The binder covers a surface of beta strands and their adjoining loops on the FHA domain-containing protein from an endosymbiont of Galathealinum brachiosum. It is an antibody Fv, and its heavy and light chains, like the target, are numbered sequentially.

Target sequence: MIKVSGSSMARIIQSENGQLTRQYFLKENHVSIGRSTTNLIQLDDTVISSNHAEIFIERDHHGNDIYFLMDLNSKNGSFINKDKVSCKQLKHKDRIRFGHQTFTFIDDKEYLKQNNNEKISQ

Starting design: VH: EVQLVESGGGLVQPGGSLRLSCSASGFTFNKYYMHWVRQVPGKGLVWISFTTGKNNFKAYADSVRGRFIISRDNAKNTLYLEMNNLRGEDTAVYYCARLLFREGDWGQGTLVTVSS VL: DIQLTQSPDSLAVSLGERATINCKSSQSLSASDRKINLLNWYQQRPGQPPRLLIHWATTRASGVPDRFSGSGFGTDFTLTITSLQAEDVAIYYCQQMYSPPFTFGQGTKLEIK

Computed backbone of the complex, before any changes:
């Protein structure tokens, strides 16, 4: 399916042995993450707070989507590339951890750029 | 245009209760954090509470935790503050606000006076 | 909790001159190195609700005159008002949007000398 122009797409993914095991598309302005069933991304992990973090979609002054991860004063913290964060902009391929769960942030705009460049050079 | 209109302020005795409302328009209400901020006359702004867009996480300043309850009705585009066991130091103008990152929209405020 | 300390507590500046207000955070407010710092500035004129002037430390909000500018990163931030006008008499507040609770500075009162 061809991606609709003007629609921003990003996701967080888990892979194991090179195989995608989990995928969560970030389709809303505020994507809640936590152990509670009220979260858009529910993570069944006892060391993850009931309402642990949120990912926000904002627009920069050029109209591009930019993404933030905000920790909601979780018990065990939120981490980006091994650094504990309170609020941080997510960049393509950032490694995110909540409790024992580790994800990779994929910005589909950047993913498509890489694929197009590879096709052109080959 | 974003508009926030508070109501429900008034005079209340110590130990009493009061419920503030904030009617929101001009934006997709359920996609934004909403806050209460208060200001004692002649003093500075003090953040009180917020709730997430889905109303699934709430935080409070220490001075009101356990006495105040923030909530929202996304079907009615309305934010609430239930204030219980009111004290003299709760006397203030209470503002409803849309605050997060780039948002900074405020209502006109509603005065709550806690006095015998 | 993140503490914000403004300086000075008050200042008086002649019409047409420059006013400088500082806000210092107890910890870094950087969400993207020097590019994005989650600190906002508000103006509150007498008898009015606060008005957003600057978001992300440096970006003027819509409708705010260009005599208002914000600068700084990390823990140290500055609001600058050039060509001061009578309507700029107000109390100015910084607020961090980095981590709950989303605290305010104590405010800086600006008067005409």
């Amino acid at each position: 399916m061809i991606k609709v122009s003007g629609s921003s797409m990003a996701r967080i993914i888990q892979s194991e042995n090179g195989q995608l095991t989990r995928q969560y598309f970030l389709k809303e302005n505020h994507v809640s993450i936590g152990r509670s069933t009220t979260n858009l991304i529910q993570l069944d992990d006892t060391v993850i707070s009931s309402n642990h973090a949120e990912i926000f979609i904002e627009r920069d002054h050029h109209g591009n989507d930019i993404y933030f991860l905000m920790d909601l004063n979780s018990k065990n913290g939120s981490f980006i590339n091994k650094d504990k964060v309170s609020c941080k902009q997510l960049k393509h391929k950032d490694r995110i951890r909540f409790g024992h769960q580790t994800f990779t942030f994929i910005d589909d705009k950047e993913y498509l750029k890489q694929n197009n460049n590879e096709k052109i050079s080959q | 245009e974003v508009q926030l209109v508070e109501s429900g302020g008034g005079l209340v005795q110590p130990g009493g209760s009061l419920r503030l409302s904030c009617s929101a328009s001009g934006f997709t209400f359920n996609k934004y954090y909403m806050h209460w901020v208060r200001q004692v006359p002649g003093k500075g702004l003090v953040w009180i509470s917020f709730t997430t867009g889905k109303n699934n996480f709430k935080a409070y300043a220490d001075s009101v935790r356990g006495r105040f309850i923030i909530s929202r009705d996304n079907a009615k585009n309305t934010l609430y503050l239930e204030m219980n066991n009111l004290r003299g130091e709760d006397t203030a103008v209470y503002y409803c606000a849309r605050l997060l990152f780039r948002e900074g929209d405020w209502g006109q405020g509603t005065l709550v006076t806690v006095s015998s | 909790d993140i503490q914000l300390t403004q300086s000075p507590d008050s200042l008086a500046v002649s019409l047409g001159e420059r006013a400088t207000i500082n806000c210092k955070s107890s910890q870094s407010l950087s969400a993207s190195d020097r590019k994005i710092n989650l600190l906002n500035w508000y103006q509150q004129r007498p008898g009015q609700p606060p008005r957003l002037l600057i978001h992300w430390a440096t970006t003027r909000a819509s409708g705010v005159p260009d005599r208002f500018s914000g600068s700084g990163f990390g823990t140290d931030f500055t609001l600058t008002i050039t060509s001061l006008q009578a309507e700029d008499v107000a109390i100015y507040y910084c607020q961090q949007m980095y981590s709950p609770p989303f605290t305010f500075g104590q405010g800086t009162k600006l008067e005409i000398k």

On the target's strands, F56, F68, M70 and C87 offer nonpolar surface among polar H30, E54, E58 and Q89, while nearby loops present N51, L72 and N73. All structures and effects on binding here are computed estimates, untested by experiment. Each mutant is built on the incumbent, the best design so far, and compared with it.

Q: What happens with heavy F101Y and light A31L?

A: The mutant ranks far lower and cannot be placed reliably on the target. In the starting design, heavy F101 lies against target F56, E58, F68, M70 and C87, and light A31 touches F68 while its backbone hydrogen-bonds to that of Q89. A hydroxyl may suit the first site poorly, or leucine may crowd the second.

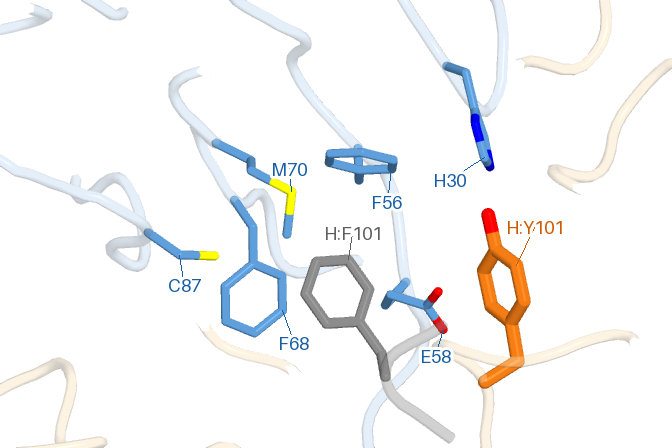
Heavy F101Y (old side chain gray, new orange) is laid onto the earlier pose near target F56, F68 and M70 (blue). The close-ups each come from a single predicted structure, whose polar contacts are dashed; the description keeps to bonds found in a majority of the models.

Q: How about heavy K31L with light S99T?

A: The ranking is essentially unchanged, so the starting design stays. Heavy 31 hydrogen-bonds to target H30 through its backbone, which leucine does as readily as lysine. Light T99 forms a hydrogen bond to target N73, which serine only grazes, without evident net benefit.

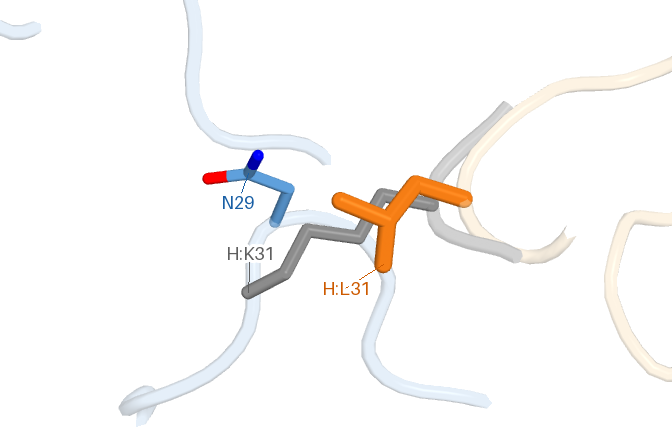
Heavy K31L is shown near target N29.

Q: What if heavy N56T accompanies light A31L?

A: This pair ranks far lower, with no trustworthy pose. Heavy N56 normally makes a backbone hydrogen bond to target N51, and its fate here is unknown. Since both mutants carrying light A31L lose their pose, crowding near target F68 and Q89 becomes the likelier explanation, though that substitution is never tested alone.

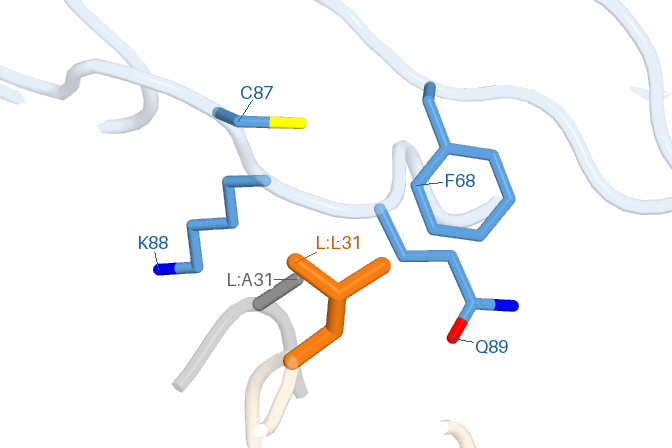
Light A31L is shown with target F68, C87, K88 and Q89.

Q: What do heavy K31N/L100F do?

A: They rank higher and give a new incumbent. Heavy N31 keeps the backbone bond to target H30. Where heavy L100 touches only target F56, phenylalanine also reaches M70, so the broader ring plausibly covers this nonpolar patch better. Elsewhere, heavy N56 settles against target N51 and light T59 against H61, while heavy F101 loses F56.

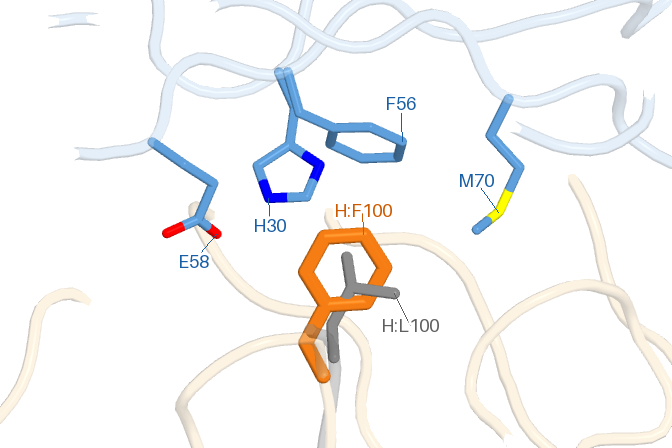
Heavy L100F is shown with target H30, F56, E58 and M70.

Q: How does heavy F57Y/F101M fare?

A: It ranks higher and takes over as incumbent. Heavy Y57 retains the ring's packing on target N51 and L72 and adds a hydrogen bond to the L72 backbone. Heavy M101 keeps target E58 and F68 and trades C87 for F56, perhaps because a flexible chain fits beside heavy F100. Either substitution could account for the gain, which comes although heavy R102 loses its salt bridge to target E58, heavy Y33 leaves F56 and light W56 leaves I66.

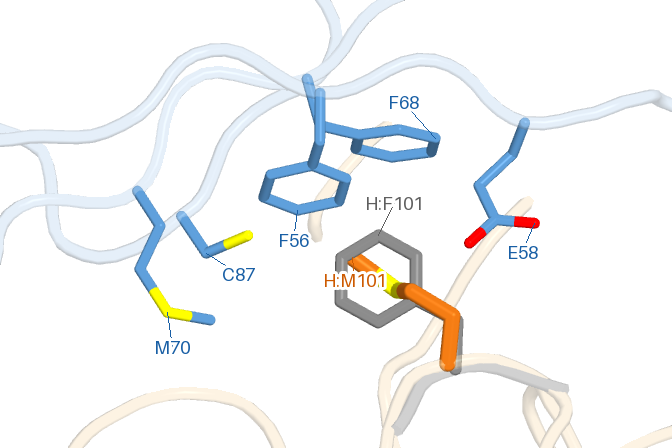
Heavy F101M is shown with target F56, E58, F68, M70 and C87.

Q: What comes of heavy K58Q with light Y98F?

A: The mutant ranks level with the incumbent, which stays. Heavy 58 has no lasting contact with the target as either residue. Light F98 rests on target S86 and C87 just as tyrosine does, suggesting that the hydroxyl contributes little.

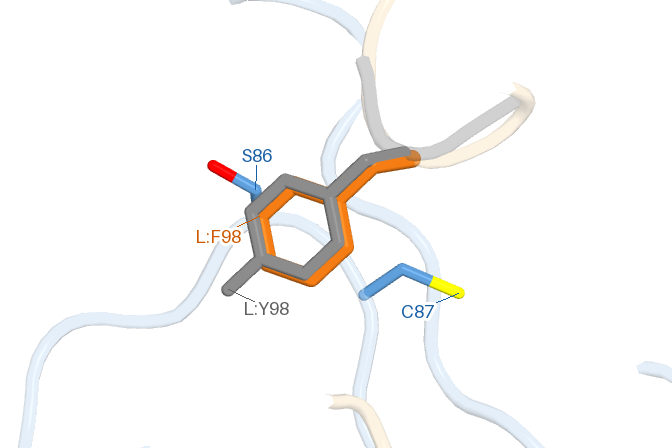
Light Y98F is shown beside target S86 and C87.

Q: And light S30G/Y98V?

A: The ranking holds about steady, and neither substitution is kept. Light V98 only brushes target S86 and C87, where tyrosine packs. Light G30 gains a backbone hydrogen bond to target K88, and heavy K54 exchanges packing on L40 for a salt bridge with E28. These changes may offset each other, or the ring may simply be dispensable.

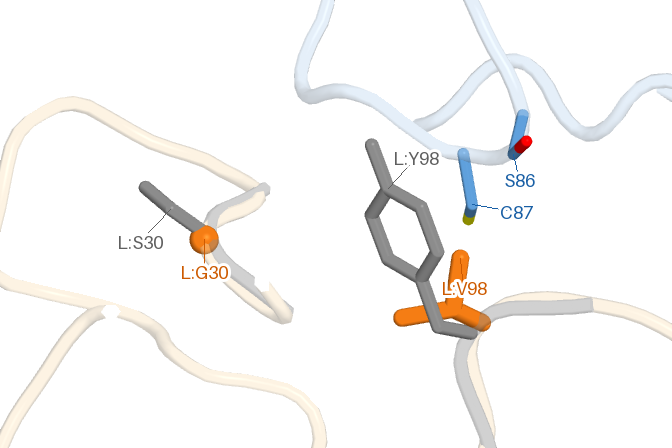
Light S30G/Y98V is shown with target S86 and C87.

Q: Where does heavy Y33N/M101L land?

A: Far lower than the incumbent. Heavy Y33 packs on target H30 and E54 and hydrogen-bonds to E54, whereas the shorter asparagine hardly reaches either. Heavy N56 also loses packing and a hydrogen bond at target N51. Heavy L101 keeps methionine's partners, target F56, E58 and F68, so suspicion falls mainly on the missing tyrosine.

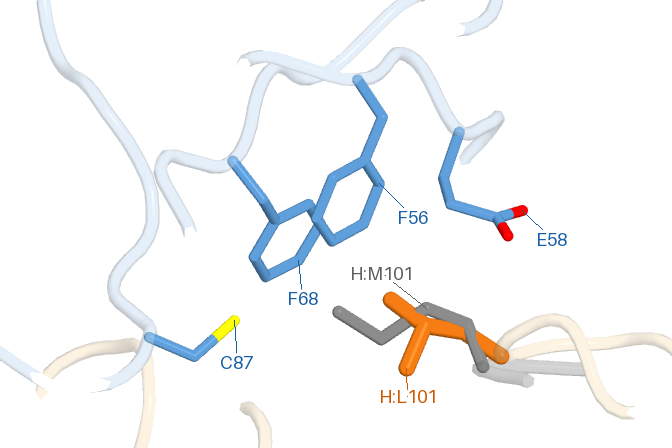
Heavy M101L is shown with target F56, E58, F68 and C87.

Q: What follows from light S32T/I36S?

A: The mutant ranks far lower, and no dependable pose emerges. In the incumbent, light S32 packs against and hydrogen-bonds to target Q89, and light I36 lies on F68. Threonine's extra methyl might disturb the first contact, and small, polar serine would cover a phenyl ring poorly, but their effects cannot be separated.

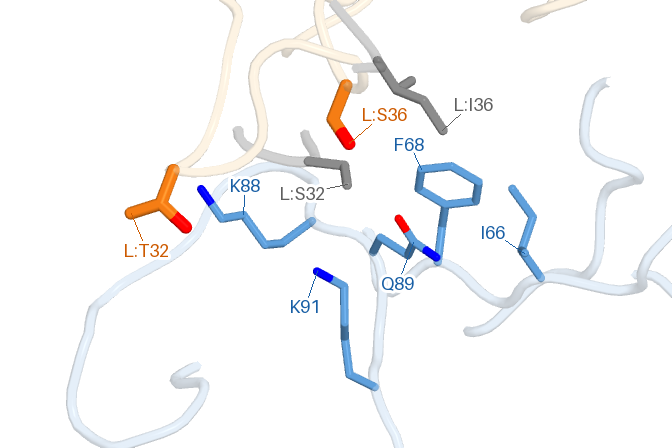
Light S32T/I36S is laid onto the earlier pose near target I66, F68 and Q89.

Q: What about heavy Y33H with light A31G?

A: Together they rank far lower. Heavy H33 still touches target H30 and hydrogen-bonds to E54, but no longer packs against E54. Light G31 preserves the backbone bond to target Q89 yet has no methyl to offer F68. The hydrogen bonds at both positions survive, pointing to lost packing or to glycine loosening the loop.

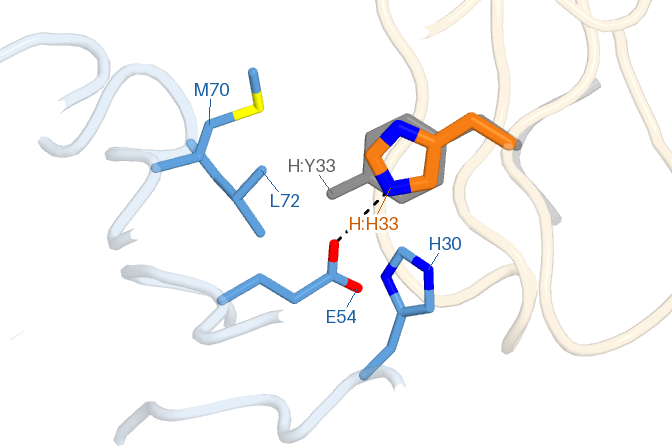
Heavy Y33H is shown with target H30, E54, M70 and L72.

Q: What if heavy F100L/M101F restores the starting residues at those positions?

A: The reversion ranks lower. Heavy F100 in the incumbent spans target H30, F56 and M70, while leucine keeps only F56. Heavy F101 adds target M70 and C87 to methionine's contacts, apparently without making up the difference. Because heavy N31 and Y57 remain, this supports F100 and M101 as a pair.

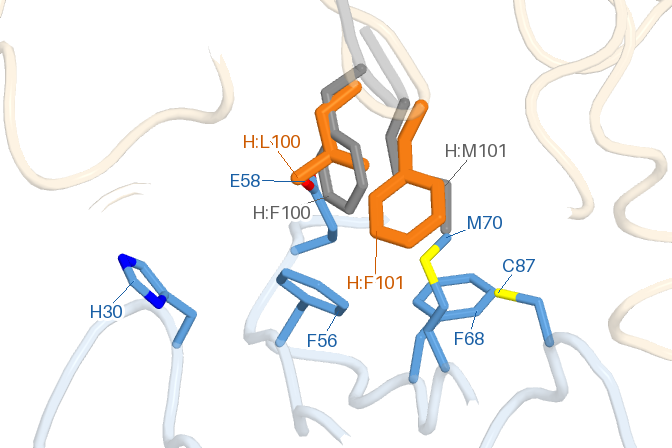
Heavy F100L/M101F is shown with target H30, F56, F68, M70 and C87.

Q: How does heavy N31W do alongside light I36P?

A: This mutant ranks far lower. Heavy W31 packs on target N29 and makes a backbone bond to H30, both only grazed by the incumbent's asparagine, and light P36 still touches F68. However, light S32 loses its hold on target Q89, and heavy F100 leaves M70. Proline may reshape the light loop, although tryptophan cannot be cleared.

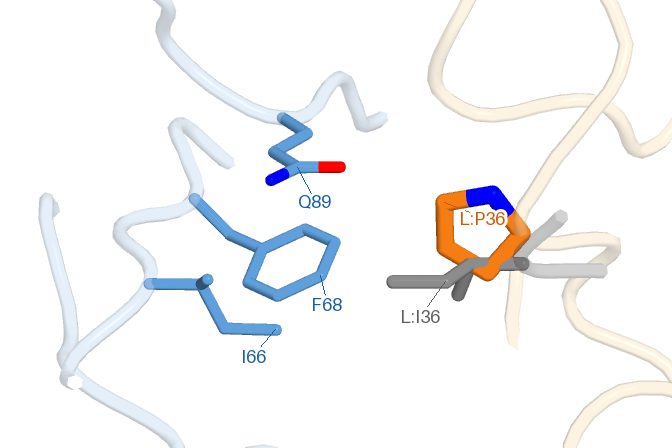
Light I36P is shown with target I66, F68 and Q89.

Q: What is the effect of light S30D/P100I?

A: The pair ranks higher and becomes the incumbent. Light P100 makes a backbone hydrogen bond to target N73; isoleucine instead packs against L72 and N73. Light D30 has no persistent target contact, where serine skims C87 and K88, and light Y98 loses C87. The new nonpolar packing is the more visible explanation, but aspartate could help indirectly.

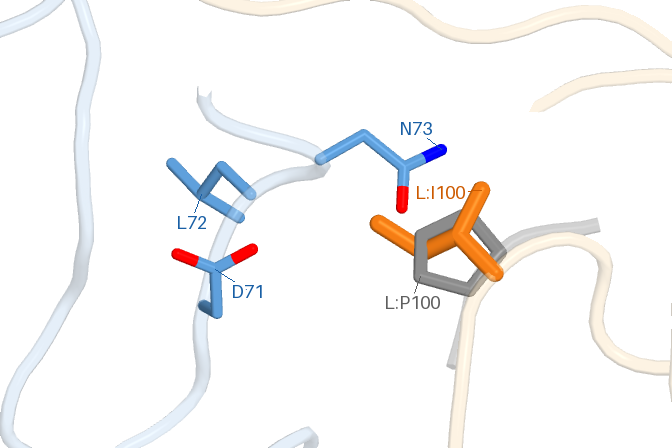
Light P100I is shown with target D71, L72 and N73.

Q: What does heavy N56Q with light I36V bring?

A: The two designs rank about equally, and the incumbent stands. Heavy Q56 keeps the backbone bond and packing at target N51, while its longer side chain swaps a hydrogen bond to N51 for one to E54. Light V36, still branched and nonpolar, continues to cover target F68.

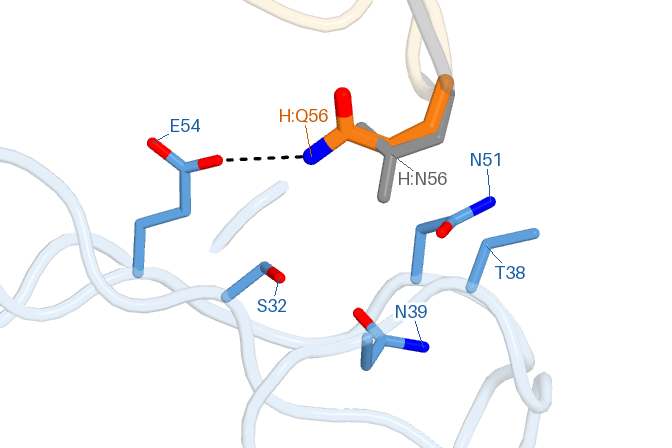
Heavy N56Q is shown with target N51 and E54.

The best design overall carries heavy K31N/F57Y/L100F/F101M and light S30D/P100I. It ranks far higher than the start, and its interface is predicted with confidence.

Final design: VH: EVQLVESGGGLVQPGGSLRLSCSASGFTFNNYYMHWVRQVPGKGLVWISFTTGKNNYKAYADSVRGRFIISRDNAKNTLYLEMNNLRGEDTAVYYCARLFMREGDWGQGTLVTVSS VL: DIQLTQSPDSLAVSLGERATINCKSSQSLDASDRKINLLNWYQQRPGQPPRLLIHWATTRASGVPDRFSGSGFGTDFTLTITSLQAEDVAIYYCQQMYSIPFTFGQGTKLEIK

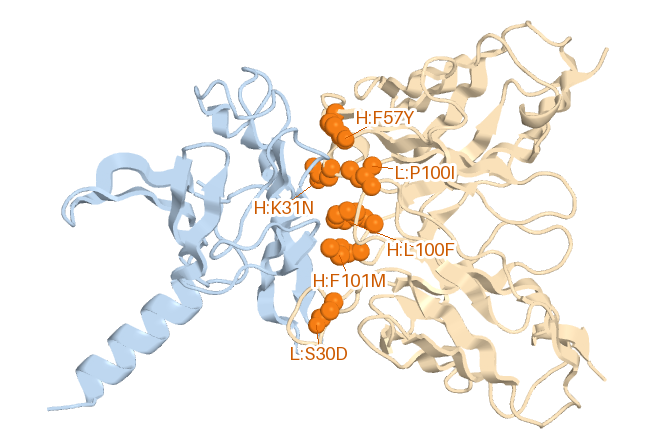
The final complex shows the target in pale blue, the binder in pale orange and side chains that differ from the start as orange spheres.

The predictions favor broad nonpolar coverage of target F56, F68 and M70, with phenylalanine at heavy 100 beside methionine at heavy 101. They favor tyrosine at heavy 33 against target H30 and E54, an amide at heavy 56 beside N51, and tyrosine at heavy 57 and isoleucine at light 100 around L72. Near target F68 and Q89, the preferred arrangement is alanine at light 31, serine at light 32 and isoleucine or valine at light 36. Heavy 58 and light 98 appear more forgiving.

Since substitutions come in pairs, the cautions are inferences. The predictions argue against shrinking heavy Y33, enlarging or removing the methyl of light A31, and placing serine or proline at light 36. An added hydrogen bond alone is no assurance of stronger predicted binding; this surface seems to reward well-fitted packing that leaves its existing polar contacts largely intact.